Biochemist: The target is a DUF2513 domain-containing protein from a Gemmatimonadales bacterium: MKRDSILLARILKTIEAAPYDFSDTPLDLDLEGYSEDAIAYHVLLLHEAGMITASTHGISDDGRIRPRPIRLTWKGHEYLERTANGMSEEA

The starting nanobody, numbered sequentially, is: DVQLQASGGGSVQAGGSLRLSCVASQNVQYFLNMGWYRQVPGSQRERVALISDTIIKYAGSVEGRFTISRDNAKNSIYLQMNNLKPEDSAVYYCRALAIDDYWGQGTQVTVSS

Computed backbone of the complex, before any changes:
């Protein structure tokens, strides 16, 4: 499965927009144009990169364990803020 | 993958106006930011304007004269360039950031004194 930069950006922005209530309940992402497999794989990549925290527990509708996002990390927040402000080019 | 098509360049007298357009092959809301950049031969490409969901920024040399805008329905960004000066002459490039950078082909702007 190839890394999709649009999907990565959409996942990060969706997590940032979600309210956080300190329950650490994982988010269910439904992103138009992407399969559950594509979304889960890219959640795994963002977790490996340290951009998000994710649950490795729970079973998807098809009986397979899938990573589900919980929140942005400090690194994830800094990345989105720097890119939204154009600071990645200046700093 | 992602394609950006810039247009609207041309020749104009100093004090004139031009409007640049950039059409993306993806929904422009999916990018982390977009912008306009310009380059003259022998110089580095410089940022002219930046737009994201949260901010708009301009280079100091164009502030008050240029306006960047985004039309989500048309998958486009624009650069309205007013009160053009000979020093604004350059090739103008559209850029989008999602994780990777995407660049359009340039459009030439030539301002005669």
């Amino acid at each position: 499965m190839k890394r999709d930069s649009i999907l990565l950006a959409r996942i990060l922005k969706t997590i940032e927009a979600a309210p956080y209530d300190f329950s650490d309940t994982p988010l269910d992402l439904d992103l138009e144009g992407y399969s559950e497999d594509a979304i889960a794989y890219h959640v795994l990549l963002l977790h490996e990169a340290g951009m998000i925290t994710a649950s490795t527990h729970g079973i998807s509708d098809d009986g397979r364990i899938r990573p589900r996002p919980i929140r942005l990390t400090w690194k994830g927040h800094e990345y989105l803020e720097r890119t939204a402000n154009g600071m990645s080019e200046e700093a | 993958d992602v394609q950006l098509q810039a247009s609207g360049g041309g020749s104009v007298q100093a004090g004139g106006s031009l409007r640049l357009s950039c059409v993306a092959s993806q929904n422009v809301q999916y990018f982390l930011n977009m912008g306009w950049y310009r380059q003259v031969p022998g110089s580095q490409r410089e940022r002219v304007a930046l737009i994201s969901d949260t901010i708009i920024k301009y280079a100091g040399s164009v502030e008050g004269r240029f306006t960047i805008s985004r039309d989500n329905a048309k998958n486009s960004i624009y650069l309205q360039m007013n009160n053009l000066k000979p020093e604004d002459s350059a090739v103008y490039y559209c850029r989008a950031l999602a994780i990777d950078d995407y660049w359009g082909q340039g459009t030439q702007v030539t301002v005669s004194s």

Structural biologist: The structures and the changes in binding are all computed predictions, and none is confirmed by measurement.

Biochemist: What does Q29E/D101V do, in the binder's CDR1 and CDR3?

Structural biologist: Predicted affinity rises, so this mutant becomes the running best. Glu29 keeps glutamine's backbone hydrogen bond to target Lys13, and neither residue at 101 makes a steady contact. Binder Asp100 gains a backbone hydrogen bond to target Ser5, while binder Arg47 loses its salt bridge to target Glu90. These contacts don't clearly explain the gain.

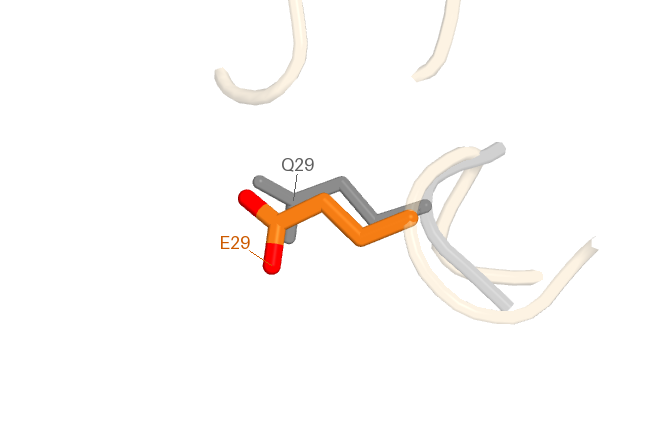
Q29E, with the old side chain gray and the new one orange; target residues, blue in the close-ups, are too distant to appear here. Only one of the repeated predictions is pictured each time, with dashes for its possible hydrogen bonds; only those that persist from model to model count as bonds in the text.

Biochemist: And Y30I/A98G, in the same two loops?

Structural biologist: It is predicted to bind far worse, with no reliable model of the complex. Binder Tyr30 normally rests on target Ile6 and Arg10, and binder Ala98 on target Ser5 and Ile6. Shrinking both may remove support along this helix, but the new contacts are unknown.

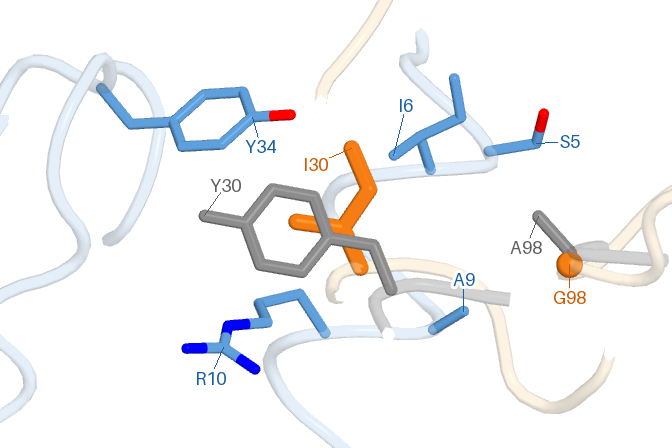
Y30I/A98G with target Ser5, Ile6, Ala9, Arg10 and Tyr34.

Biochemist: How about I55V in CDR2?

Structural biologist: That is predicted to be beneficial and is carried forward. Isoleucine packs against target Ala84 and Asn85, whereas valine, one carbon smaller, only grazes them. Binder Leu50 now reaches target Gly86, so less bulk may let CDR2 settle against the end of this helix.

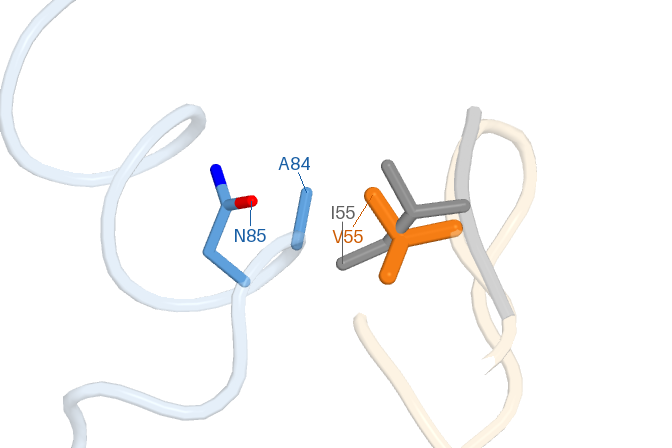
I55V beside target Ala84 and Asn85.

Biochemist: What happens with V55F?

Structural biologist: Predicted affinity falls sharply. The ring restores packing on target Ala84 and Asn85, but binder Leu50 loses target Gly86, and binder Lys57 loses its hydrogen bond to the target's Asn85 backbone. A large residue here seems to displace its neighbors.

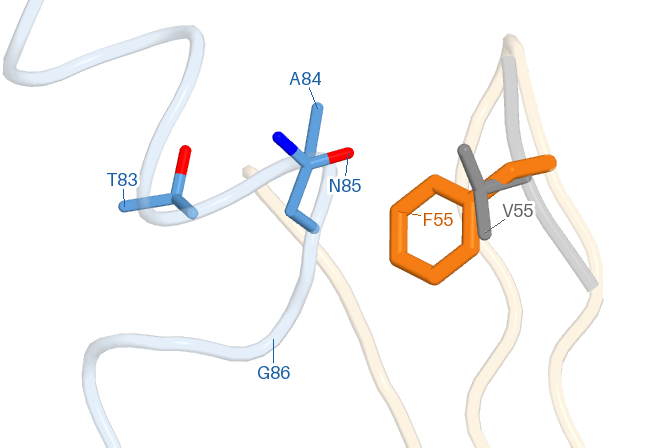
V55F with target Thr83, Ala84, Asn85 and Gly86.

Biochemist: What about E29Q/Y30L, both in CDR1?

Structural biologist: The mutant is predicted to bind much more weakly. Gln29 keeps the backbone bond to target Lys13, and Leu30 still covers target Ile6 and Arg10. However, binder Gln26 leaves target Ile6, Phe31 loses its backbone bond to target Lys13, and Leu50 leaves target Asn85. CDR1 may sit less well, through either mutation.

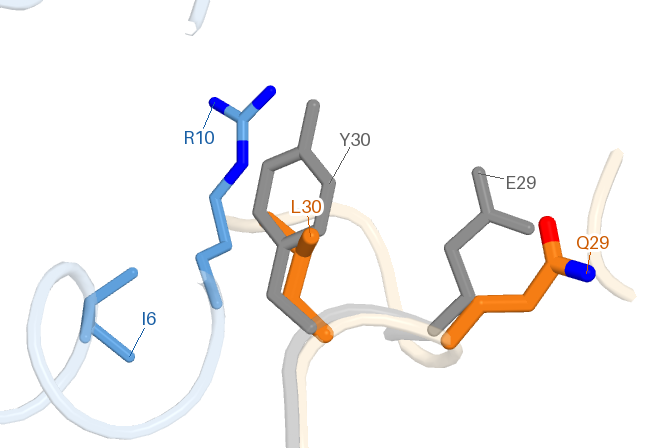
E29Q/Y30L near target Ile6 and Arg10.

Biochemist: And N33Q/R95F, in CDR1 and CDR3?

Structural biologist: The pair is predicted to be strongly deleterious. Gln33 preserves asparagine's hydrogen bond to the target's Thr83 backbone. Arg95 lightly touches target Glu89, but Phe95 has no lasting contact, and binder Leu50 loses target Asn85 and Gly86. Removing a positive charge near the acidic tail could hurt, as could lengthening residue 33.

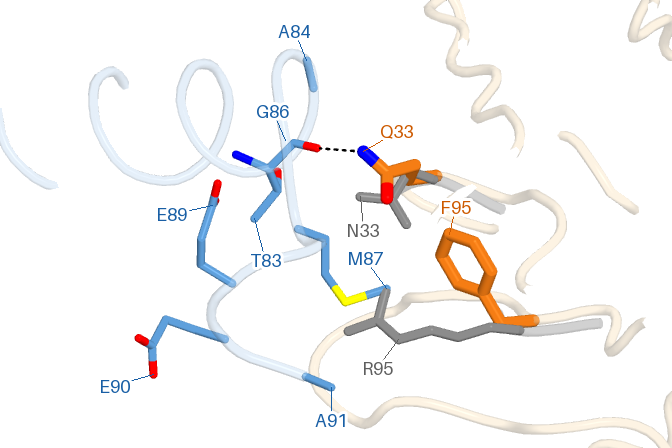
N33Q/R95F with target Thr83, Ala84, Gly86, Glu89 and Glu90.

Biochemist: How does L32F/D100G fare, also in CDR1 and CDR3?

Structural biologist: It is predicted to bind worse. Phe32 keeps leucine's contacts with target Ala9, Lys13, Tyr79 and Thr83, and adds Leu80. Gly100 gives up aspartate's backbone bond and most of its packing at target Ser5, while binder Ala98 loses target Ser5 and Ile6. A looser CDR3 or a crowding ring could be responsible.

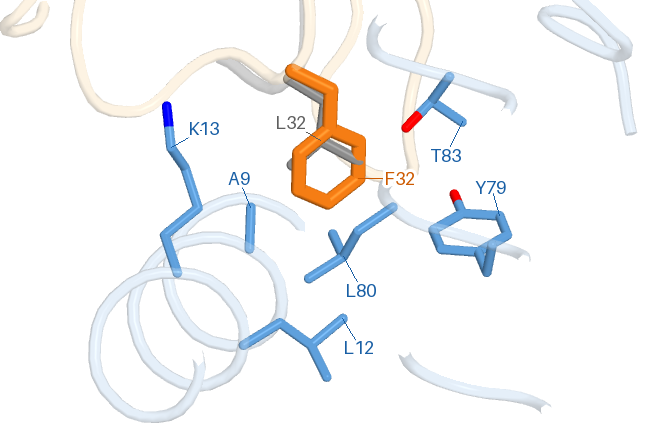
L32F among target Ala9, Leu12, Lys13, Tyr79, Leu80 and Thr83.

Biochemist: What of A98Q/I99Y in CDR3?

Structural biologist: Predicted affinity falls steeply, and the binder cannot be placed with confidence. In the running best, Ala98 lies against target Ser5 and Ile6, and Ile99 against target Ser5, Leu8 and Tyr79. Two larger side chains may not fit, though that is conjecture.

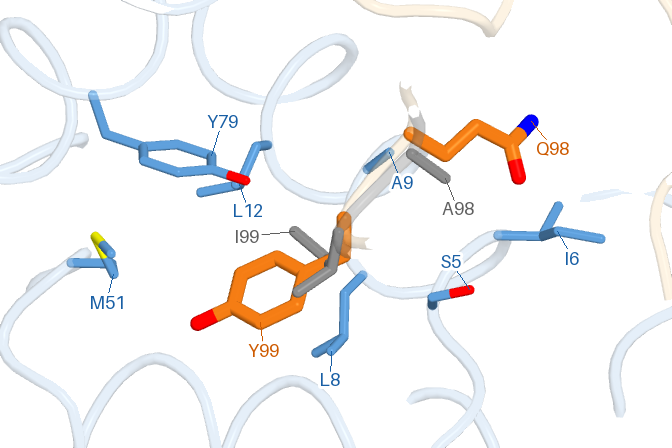
A98Q/I99Y with target Ser5, Ile6, Leu8, Ala9 and Tyr79.

Biochemist: And N33T/R95H?

Structural biologist: This mutant is predicted to bind more weakly. Thr33 trades the hydrogen bond to the target's Thr83 backbone for packing on Ala84, and binder Leu32 loses target Thr83 while gaining Leu80. His95, like arginine, just brushes target Glu89, but is mostly uncharged. The lost bond and the lost charge are both plausible costs.

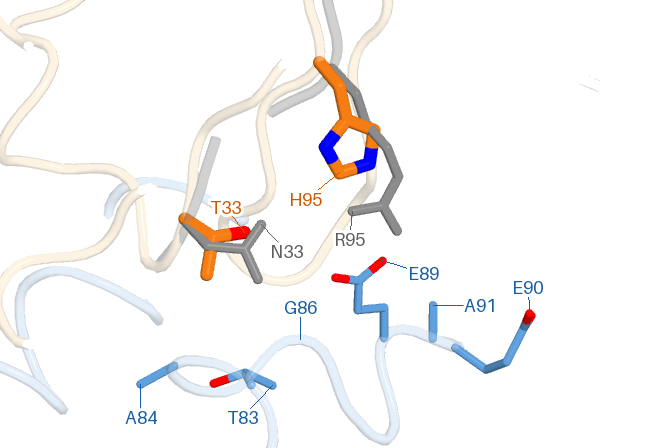
N33T/R95H with target Thr83, Ala84, Glu89 and Glu90.

Biochemist: What does Y30D/V55S do?

Structural biologist: It is predicted to be roughly neutral, so the running best stays. Asp30 keeps tyrosine's contacts with target Ile6 and Arg10 and adds a salt bridge to that arginine. Ser55, like valine, skims target Ala84 and Asn85, but binder Leu50 and Lys57 lose their hold on target Asn85. Gains and losses may cancel.

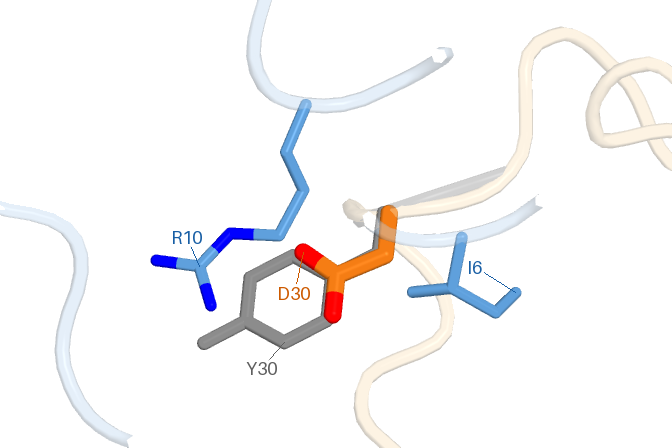
Y30D beside target Ile6 and Arg10.

Biochemist: And Y30N/V55D at the same positions?

Structural biologist: That is predicted to bind far worse. Asn30 touches target Ile6 and Arg10 without a salt bridge. Asp55 presses on target Ala84 and Asn85, while binder Leu50 loses target Gly86 and Lys57 loses its bond to the target's Asn85 backbone. Position 30 may miss a ring or negative charge, and a carboxylate at 55 may be costly to shield from water.

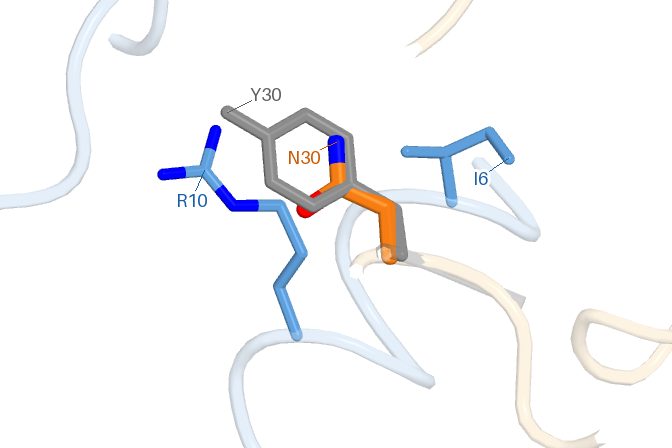
Y30N beside target Ile6 and Arg10.

Biochemist: What about D100H alone?

Structural biologist: Predicted affinity is about unchanged, and the mutation isn't kept. Histidine still packs against target Ser5 and hydrogen-bonds to it, replacing aspartate's backbone bond, though binder Ala98 loses that serine. A negative charge seems dispensable at 100.

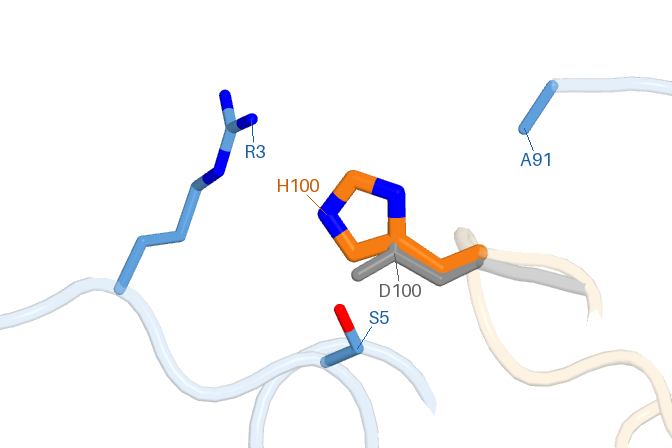
D100H with target Arg3, Ser5 and Ala91.

Biochemist: How about F31W/N33Q in CDR1?

Structural biologist: The predicted effect is strongly deleterious. Trp31 retains the packing on target Ile6 and backbone bond to Lys13, and Gln33 still bonds to target Thr83. Yet binder Tyr30 leaves target Ile6, and Leu50 leaves target Asn85 and Gly86. Those Leu50 losses appear in both N33Q mutants, hinting that the longer amide shifts the fit, although it never appears alone.

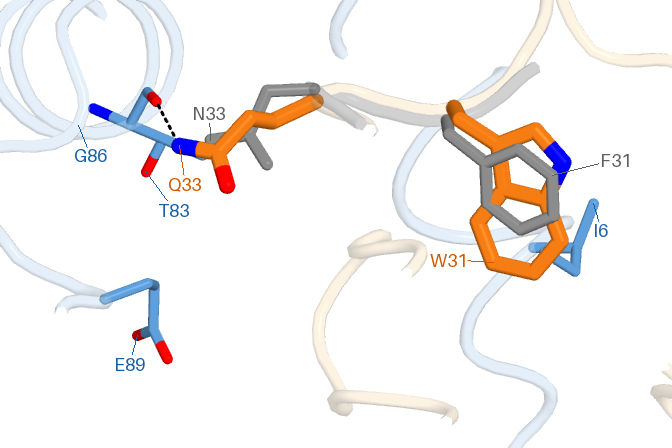
F31W/N33Q with target Ile6, Thr83, Gly86 and Glu89.

Biochemist: And Y30K/D100N?

Structural biologist: Predicted affinity falls a long way. Lys30 still meets target Ile6 and Arg10, but puts a positive charge beside that arginine. Asn100 packs and hydrogen-bonds at target Ser5, much as the tolerated histidine does. Binder Gln26, Leu50 and Ala98 also lose contacts. Repulsion is a likely contributor, though the pair isn't separated.

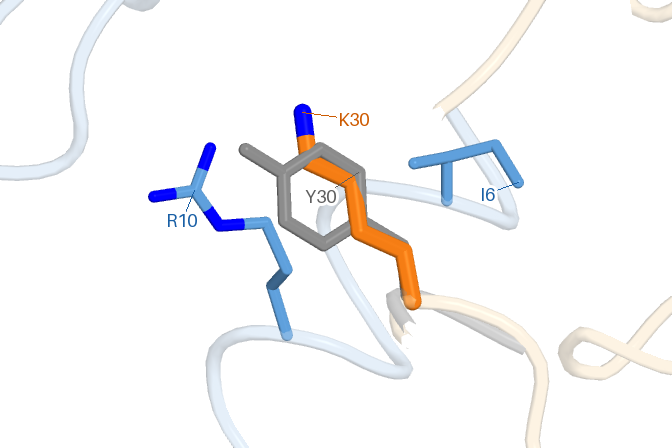
Y30K beside target Ile6 and Arg10.

Biochemist: What happens with L50F/V101K, in CDR2 and CDR3?

Structural biologist: It is predicted to bind more tightly and becomes the running best. Phe50 extends leucine's coverage of target Asn85 and Gly86 to Ala84. Where valine had no steady partner, Lys101 packs on target Glu90, forms a salt bridge with it and hydrogen-bonds to its backbone. Binder Arg47 and Arg95 gain contacts with target Glu89 and Glu90, respectively. Broader packing and complementary charge may both help.

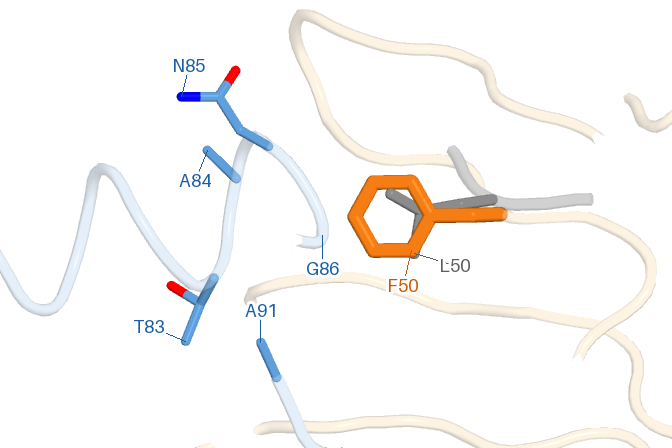
L50F with target Thr83, Ala84, Asn85, Gly86 and Ala91.

Biochemist: And D53Y in CDR2?

Structural biologist: Predicted affinity falls. Aspartate's salt bridge with target Lys13 gives way to packing on Lys13 and Ala84 and a hydrogen bond to target Glu16. Binder Thr54 also bonds to the target's Ala84 backbone. The charge pair appears to be worth more than these additions.

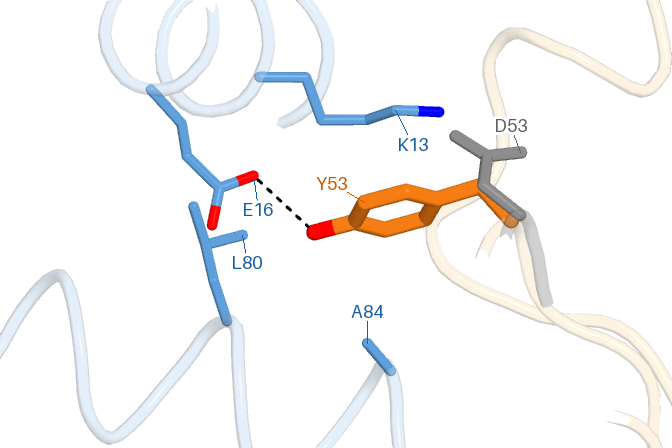
D53Y with target Lys13, Glu16, Leu80 and Ala84.

Biochemist: What does F50N do?

Structural biologist: It is predicted to bind much worse. The ring's packing across target Ala84, Asn85 and Gly86 shrinks to a faint touch on Gly86. Binder Arg47, Lys57 and Arg95 each lose a contact, despite some gains elsewhere. This single mutation suggests that position 50 needs a large hydrophobic surface.

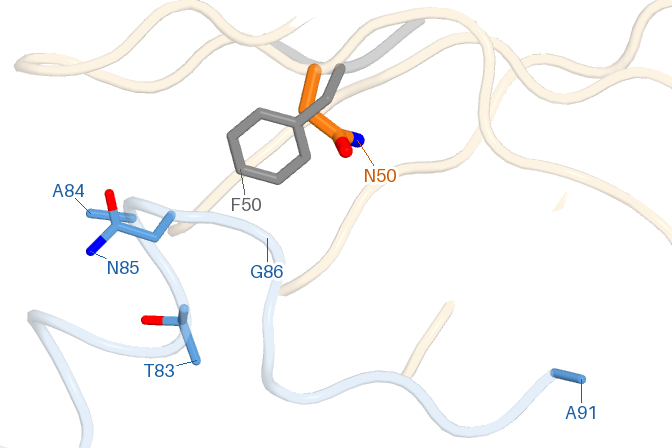
F50N with target Thr83, Ala84, Asn85, Gly86 and Ala91.

Biochemist: And F50S/I99Y?

Structural biologist: Predicted affinity drops sharply. Ser50 only grazes target Asn85 and Gly86, and binder Arg47 loses contacts with target Gly86 and Glu89. Tyr99 keeps target Ser5 and Leu8 and adds a backbone bond to Ser5, but exchanges target Tyr79 for Arg3. Given F50N, losing the ring at 50 could suffice, so tyrosine's share is uncertain.

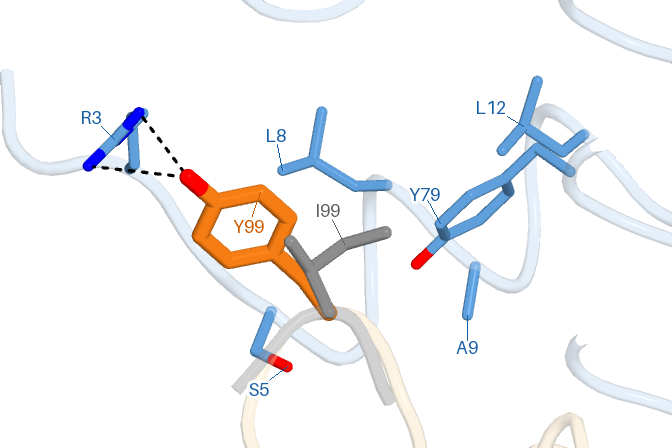
I99Y with target Arg3, Ser5, Leu8, Ala9, Leu12 and Tyr79.

Biochemist: Which design is best overall?

Structural biologist: The one carrying Q29E/L50F/I55V/D101K relative to the start. It is predicted to bind far better than the starting nanobody, with a confidently modelled interface. Its sequence is: DVQLQASGGGSVQAGGSLRLSCVASQNVEYFLNMGWYRQVPGSQRERVAFISDTVIKYAGSVEGRFTISRDNAKNSIYLQMNNLKPEDSAVYYCRALAIDKYWGQGTQVTVSS

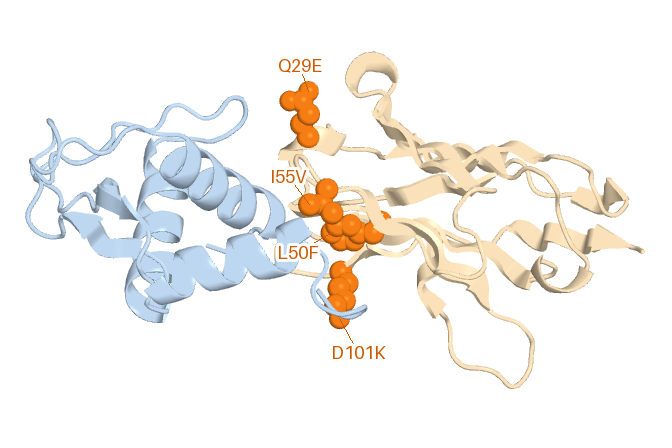
The final complex, with the target pale blue, the binder pale orange and side chains that differ from the start as orange spheres.

Biochemist: So what does this target want from a binder?

Structural biologist: The predictions favor close packing on two helices, with matching charges around them. Binder Tyr30, Phe31, Leu32, Ala98 and Ile99 cover the surface formed by target Ser5, Ile6, Leu8, Ala9 and Tyr79. Binder Asn33 bonds to the target's Thr83 backbone, and the stretch from Ala84 to Gly86 suits a large hydrophobic residue at binder position 50 with a compact valine at 55. Binder Asp53 pairs with target Lys13, while binder Arg47, Arg95 and Lys101 engage the acidic tail. Position 100 accepts aspartate or histidine against target Ser5.

The clearest things the predictions disfavor are a small polar residue at 50, a bulky ring at 55 and trading Asp53's salt bridge for packing. Paired mutations also caution against a positive charge near target Arg10, replacing Asn33 or Arg95, and enlarging 98 and 99 together.